What Two Helices Need to Hold a Tryptophan-Centered Patch

The surface covered here is a mixed one. A short helix offers a broad tryptophan flanked by polar residues, and the loops around it add a histidine, acidic side chains, a phenylalanine and a stretch of exposed backbone. It belongs to a Hint domain-containing protein from Paracoccaceae, and the sequence shown may be only one domain of it. The binder is a 94-residue minibinder that lays two helices across this patch. Every structure and every outcome below is a computer prediction; nothing here was measured in a laboratory.

Target sequence: MPTQTLDAATGIALGTWVMTLQGALPVEFLAAGDRVITRSGARVLRGITVSVLRDVDVVEVAPGALGHDRPERQLQLPAGQKVLVRDWRAQALYGAREAMVPVARLVDGEFLRETRAAELRLFRLVFDAPEVIYADGVELICQPEQVTA

Starting binder sequence: SERLRRQIEQLKQDLVEADEDHEEYKQELREELGELREELRRNPGSERLRRAVERVERKLKRAIRRHKFKRRLQIQVIGELERELAELERRENQ

Here is the predicted structure of the unmutated complex.
Amino acid sequence: MPTQTLDAATGIALGTWVMTLQGALPVEFLAAGDRVITRSGARVLRGITVSVLRDVDVVEVAPGALGHDRPERQLQLPAGQKVLVRDWRAQALYGAREAMVPVARLVDGEFLRETRAAELRLFRLVFDAPEVIYADGVELICQPEQVTA
Amino acid sequence: SERLRRQIEQLKQDLVEADEDHEEYKQELREELGELREELRRNPGSERLRRAVERVERKLKRAIRRHKFKRRLQIQVIGELERELAELERRENQ
Repeated sequence: MPTQTLDAATGIALGTWVMTLQGALPVEFLAAGDRVITRSGARVLRGITVSVLRDVDVVEVAPGALGHDRPERQLQLPAGQKVLVRDWRAQALYGAREAMVPVARLVDGEFLRETRAAELRLFRLVFDAPEVIYADGVELICQPEQVTA
Repeated sequence: SERLRRQIEQLKQDLVEADEDHEEYKQELREELGELREELRRNPGSERLRRAVERVERKLKRAIRRHKFKRRLQIQVIGELERELAELERRENQ
């Protein structure tokens, strides 16, 4: 069975809570037409792509690793998933007040750790433009799907 | 070297602010814990209150451990950049 590459996977895991106009909802309850809260305001969800990956490297994000109560619960993210960082890490890595950073760049061995998942069901939220959503309080970029020419 | 010097200065300020933010967060958790413990004393059989106390206790313990680790890491990064600055300034003075 082919091993999926860590750099190709993005999305959020089954059971992750996403902030919507109707409050936080598990990602598996979302559907096209729902209004998701983003940094740009409420945006209409155009669709959801679901993938099941096996034997995949993930970053486990401990509660509070990215700010007080952010996340409130442990998250699993594929290593290529970009998160918004607005603390000292943005300054240290990029000389900037904030940056979109692949979560793998934030691994510190204790509160952000690489591990291996036997199976990971990933949900990718599709919008008309790149959007930043709130997943358990963590700001994640959702980019439009790329179509290779 | 001027850009690197500004980056180091900002990181040192970020460390000061992180320490202040940590103290505020600890104070908030301790106040919440005190309130929950008082409620539990008035209702000692409440499993809901007991779990709430335990949850806040865990949050406080995690916050302390996390801040200690993060602070150490921030100081390490500052030190690395200071060494880089010193090397760059040495070459500029040749």

In the starting model, the binder's first helix places Leu11 on the target's Trp88, Gln91 and Ala92, while Gln7 and Gln10 sit by Gln91 and Asp14 by Trp88. Further along, Asp21 hydrogen-bonds to His68, and Tyr25 covers His68 and hydrogen-bonds to Asp69. The second helix brings Lys59 to Asp69, Arg65 to Glu110, Arg66 to the backbone of Pro63 and Gly64, and Phe69 to Asp108, Glu110 and Phe111. Leu73, Gln74 and Val77 complete the cover over Trp88.

The first design changed lysine 59 to leucine and arginine 65 to glutamate, both on helix 2. The pair is predicted to be severely harmful, so the starting design remained the current lead. Lys59 had formed a salt bridge with the target's Asp69, and Arg65 one with Glu110 while also lying against Phe111. The model could not place the altered binder reliably. A likely reason is charge: leucine cannot pair with Asp69, and glutamate would repel Glu110.

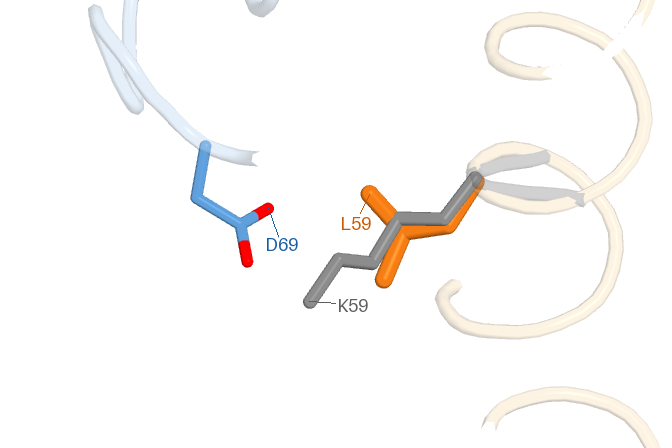
Lysine 59 to leucine near the target's Asp69, with the old side chain gray, the new one orange and target residues blue; the variant is laid onto the earlier design's pose. Throughout, dashed lines are the polar contacts of just the one model drawn; only those that persist from model to model count as bonds in the text.

Next came aspartate 14 to arginine together with aspartate 21 to glutamine, on helix 1. This combination is predicted to be very harmful, and the lead did not change. Asp14 had rested on Trp88, and Asp21 had hydrogen-bonded to His68; neither contact could be confirmed afterward, because the predicted pose was no longer trustworthy. Arginine at 14 would put a positive charge in the neighborhood of the target's Arg97, which may be part of the trouble.

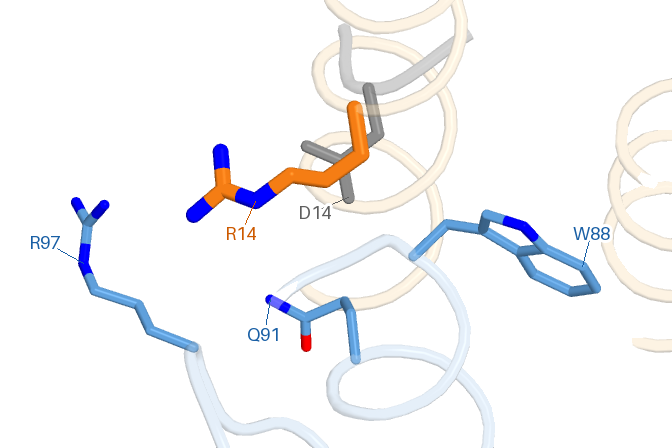
Aspartate 14 to arginine, laid onto the earlier design's pose, with the target's Trp88, Gln91 and Arg97.

The following design carried a single mutation, glutamate 17 to alanine, on helix 1. It is predicted to be helpful, and it became the current lead. Position 17 had no lasting contact with the target before the change and had none after it. The interface therefore doesn't explain the gain, though the mutation stood alone and the effect can be assigned to it.

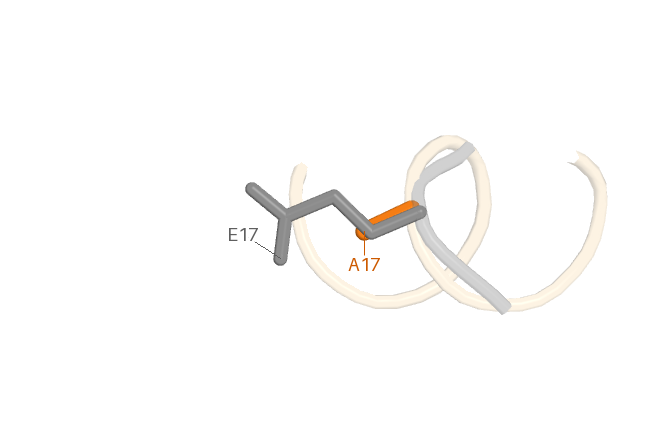
Glutamate 17 to alanine, with no target residue close enough to be drawn.

Building on that lead, another design combined aspartate 21 to serine with arginine 65 to phenylalanine. The prediction is strongly harmful, and the lead stood. Asp21 had been holding His68, and Arg65 had been joined to Glu110 while lying along Phe111. No dependable placement came back for either new residue. Phenylalanine might have suited Phe111, but it has no charge to offer Glu110, which is one plausible cost.

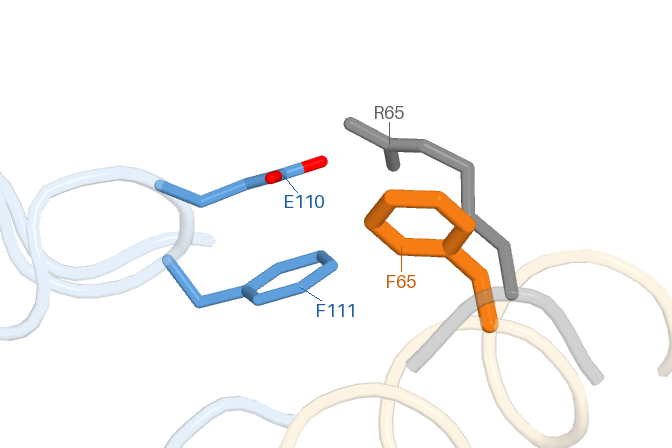
Arginine 65 to phenylalanine, laid onto the earlier design's pose, with the target's Glu110 and Phe111.

Lysine 59 to arginine and glutamine 74 to leucine were then tried together. They are predicted to be harmful, though not as drastically as the earlier failures, and were not kept. Arg59 still made the salt bridge with Asp69, and Leu74 still lay against Trp88, just as the residues before them had. The contacts look preserved, so they give no clear reason for the loss.

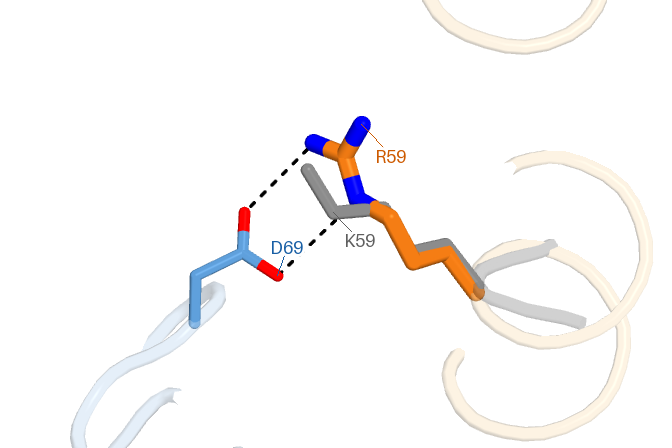
Lysine 59 to arginine beside the target's Asp69.

The next pair was glutamine 10 to arginine on helix 1 and glutamine 74 to aspartate on helix 2. Together they are predicted to be extremely harmful, leaving the lead in place. Gln10 had covered the target's Gln91, and Gln74 had covered Trp88, both as neutral polar side chains. The new model gave no reliable view of the replacements. An added positive charge at position 10, not far from Arg97, may have been unwelcome.

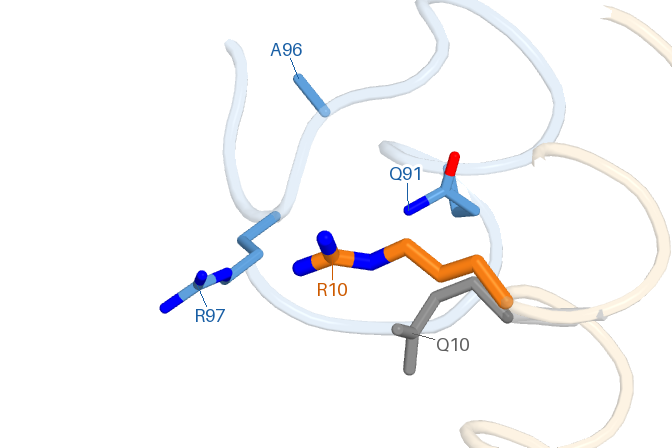
Glutamine 10 to arginine, laid onto the earlier design's pose, with the target's Gln91, Ala96 and Arg97.

Leucine 11 to isoleucine and leucine 73 to isoleucine altered both helices at once. Despite the modest look of these swaps, the design is predicted to be highly harmful and was set aside. Leu11 had reached Trp88, Gln91 and Ala92, and Leu73 had also pressed on Trp88. Confidence in the pose was lost. Isoleucine is as greasy as leucine but shaped differently, so the fit around the tryptophan may be what suffered.

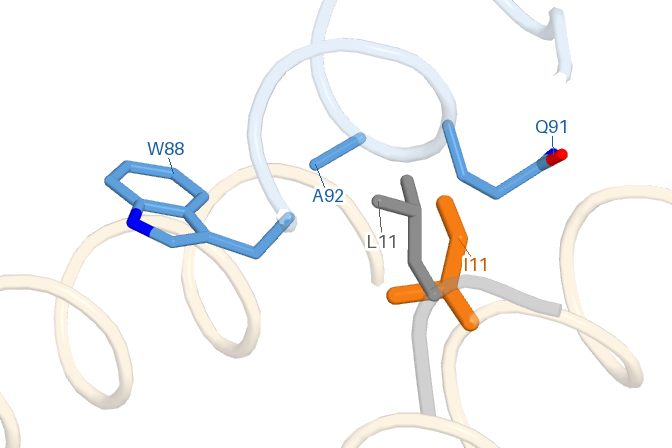
Leucine 11 to isoleucine, with the target's Trp88, Gln91 and Ala92.

Tyrosine 25 to phenylalanine was paired with arginine 66 to lysine. The result is predicted to be greatly harmful, and the lead was retained. Tyr25 had covered His68 and hydrogen-bonded to Asp69; Arg66 had hydrogen-bonded to the backbone of Pro63 and Gly64 and lain against Gly64 and Phe111. The model did not settle on where the new side chains go. Phenylalanine keeps the ring but lacks the hydroxyl, so the bond to Asp69 would be lost, a possible contributor.

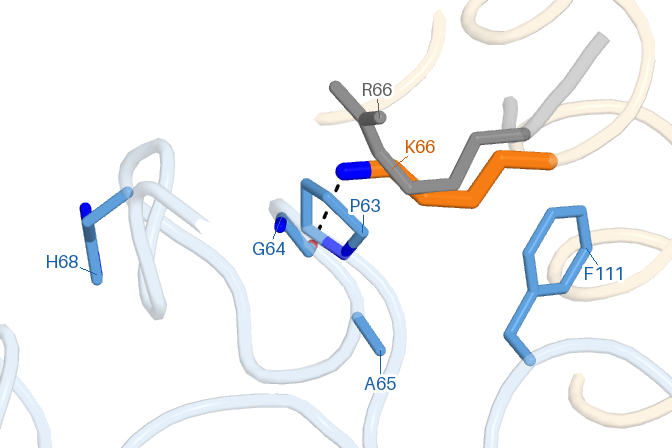
Arginine 66 to lysine, with the target's Pro63, Gly64, Ala65, His68 and Phe111.

Another design took leucine 11 to methionine and phenylalanine 69 to methionine. It too is predicted to be very damaging, and the lead was unchanged. Leu11 had been lodged on Trp88, Gln91 and Ala92, while Phe69 had covered Asp108, Glu110 and Phe111. No firm pose emerged for the variant. Methionine is greasy but flexible and has no aromatic ring, which may make it a weak stand-in for Phe69 next to Phe111.

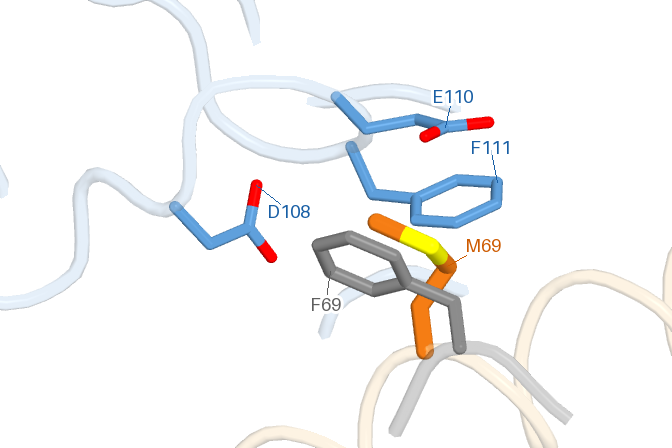
Phenylalanine 69 to methionine, laid onto the earlier design's pose, with the target's Asp108, Glu110 and Phe111.

Position 69 was changed again, this time phenylalanine to tryptophan, alongside aspartate 21 to glycine. The pair is predicted to be severely harmful, and neither mutation was carried forward. Before the change, Phe69 touched Asp108, Glu110 and Phe111, and Asp21 hydrogen-bonded to His68. The prediction gave no trustworthy contacts afterward. Glycine has no side chain with which to reach His68, so that bond could not survive; tryptophan's extra bulk is another possible problem.

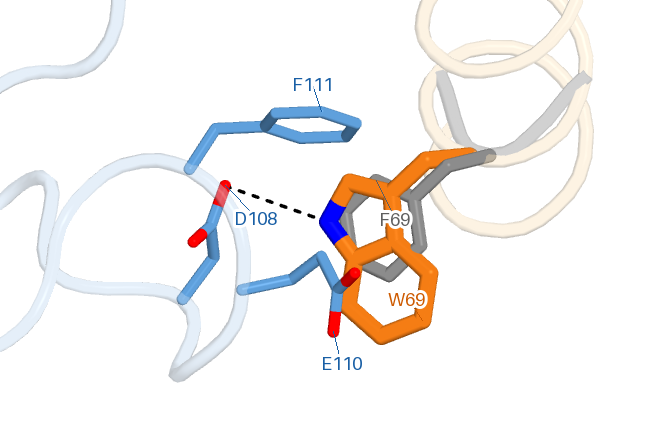
Phenylalanine 69 to tryptophan, with the target's Asp108, Glu110 and Phe111.

Aspartate 14 to leucine and tyrosine 25 to leucine followed, both on helix 1. This design is predicted to be strongly harmful and was dropped. In the current lead, Asp14 made only slight contact with Trp88 and Gln91, whereas Tyr25 covered His68 and hydrogen-bonded to Asp69. The new pose could not be relied on. Leucine at 25 has neither an aromatic ring nor a polar group, so it would give up what tyrosine offered there.

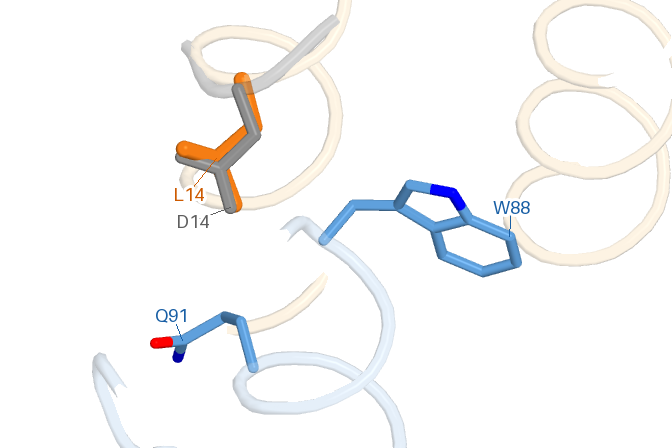
Aspartate 14 to leucine, with the target's Trp88 and Gln91.

Alanine 18 to phenylalanine was tested alone. It is predicted to be very harmful, and the lead stayed put. Position 18 had no steady contact with the target in either model. Elsewhere, the binder's Lys70 gained a hydrogen bond to the backbone of Gly64, which evidently did not compensate. Since phenylalanine is far larger than alanine, it may have disturbed the binder itself, but the contacts can't show this.

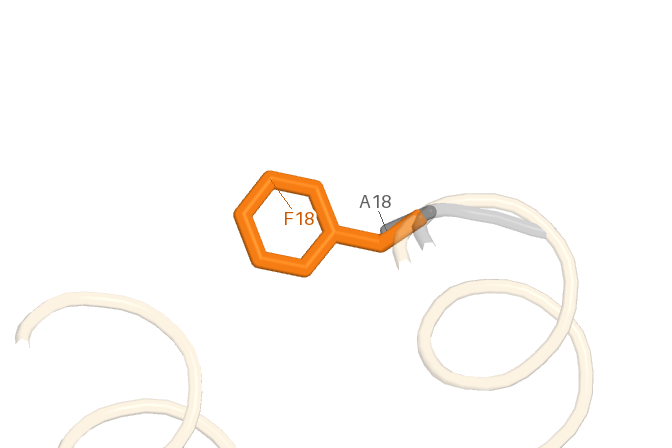
Alanine 18 to phenylalanine, with no target residue close enough to be drawn.

Leucine 11 to methionine returned, now joined to arginine 65 to lysine. The combination is predicted to be harmful, by a smaller margin than most failures so far, and was not adopted. Met11 kept Gln91 and Ala92 but lost Trp88. Lys65 kept no steady contact, where Arg65 had paired with Glu110 and covered Phe111. Positive charge alone, it seems, was not enough at position 65.

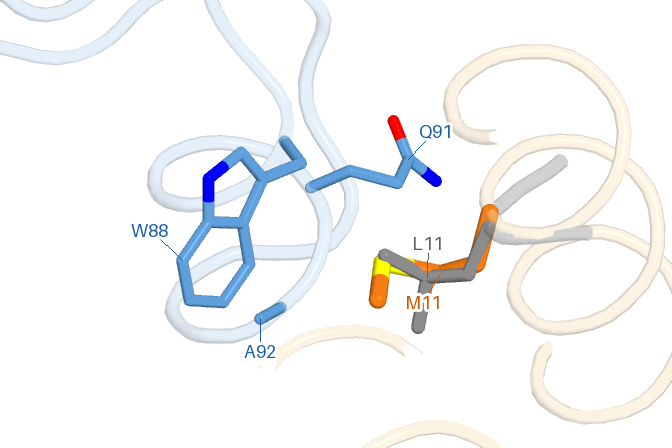
Leucine 11 to methionine, with the target's Trp88, Gln91 and Ala92.

Lysine 26 to histidine and arginine 66 to isoleucine came next. Together they are predicted to be helpful, and this design became the current lead. Position 26 had no steady target contact before or after. Ile66 gave up arginine's hydrogen bonds to the backbone of Pro63 and Gly64 but still covered Gly64 and Phe111. A greasy side chain may suit Phe111 well, though the two mutations were never separated.

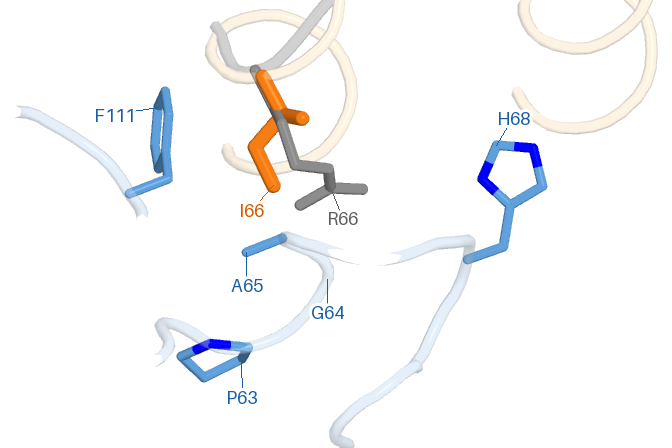
Arginine 66 to isoleucine, with the target's Pro63, Gly64, Ala65, His68 and Phe111.

Arginine 62 to asparagine was a lone mutation on helix 2. It is predicted to be harmless, with no real change either way, so the lead was left as it was. Arg62 had lain against Pro63; Asn62 instead hydrogen-bonded to that residue's backbone, and the binder's Asp14 regained contact with Trp88. One modest contact may simply have replaced another.

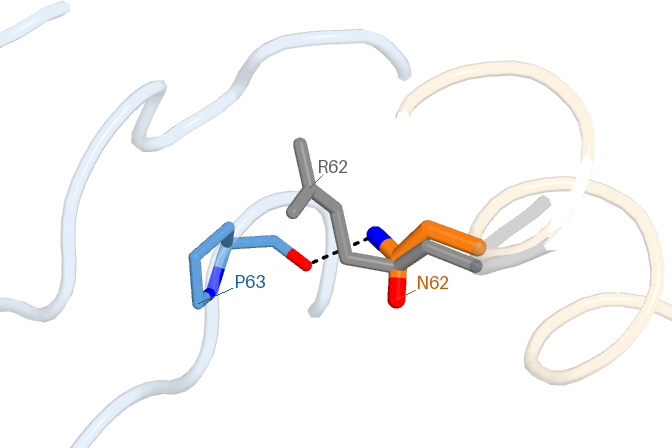
Arginine 62 to asparagine beside the target's Pro63.

Arginine 3 to alanine and lysine 70 to glutamine were then made together. They are predicted to be helpful, and the design replaced the lead. Position 3 had no steady contact in either version. Lys70 had held its positive charge close to the target's Arg89; Gln70 removed that charge and hydrogen-bonded to the backbone of Ala65. Relief from repulsion is a reasonable explanation, but arginine 3 to alanine may also have contributed.

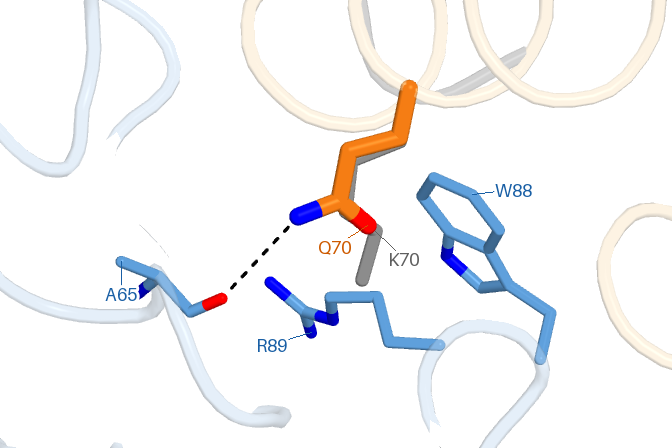
Lysine 70 to glutamine, with the target's Ala65, Trp88 and Arg89.

That last design is the best overall, predicted to be far better than the start and with a confidently modeled interface. It carries alanine at 3 and 17, histidine at 26, isoleucine at 66 and glutamine at 70.

Final binder sequence: SEALRRQIEQLKQDLVAADEDHEEYHQELREELGELREELRRNPGSERLRRAVERVERKLKRAIRIHKFQRRLQIQVIGELERELAELERRENQ

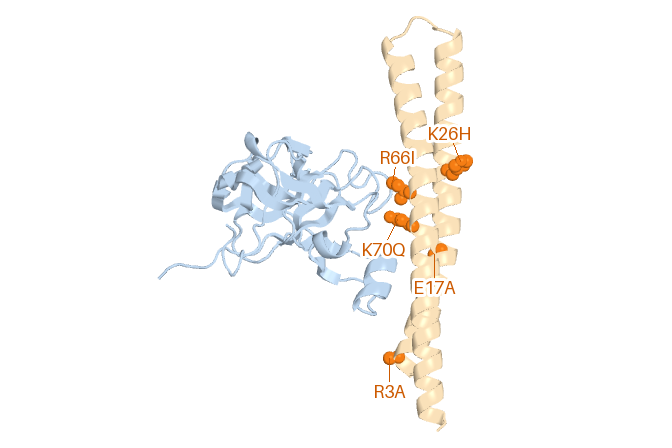
The whole final complex, with the target pale blue, the binder pale orange and the side chains that differ from the start shown as orange spheres.

What does this target want from a binder? The predictions favor a greasy center on Trp88, with leucine at 11 and 73 and neutral glutamine at 74. They favor an aromatic phenylalanine at 69 against Phe111, and isoleucine at 66 beside it. Around that center, charges should match: lysine 59 for Asp69, arginine 65 for Glu110, and aspartate 14, which in the final model also pairs with Arg97. Aspartate 21 and tyrosine 25 serve His68 and Asp69, and glutamine suits position 10 by Gln91 and position 70 near Arg89. Position 62 tolerated both arginine and asparagine.

What to avoid is extra positive charge near Arg89 and Arg97, negative charge facing Glu110, and bulk at position 18, even though that site never touches the target. Most of these lessons come from paired mutations, so the share owed to each position remains uncertain. Only the changes at 17, 18 and 62 were tested alone.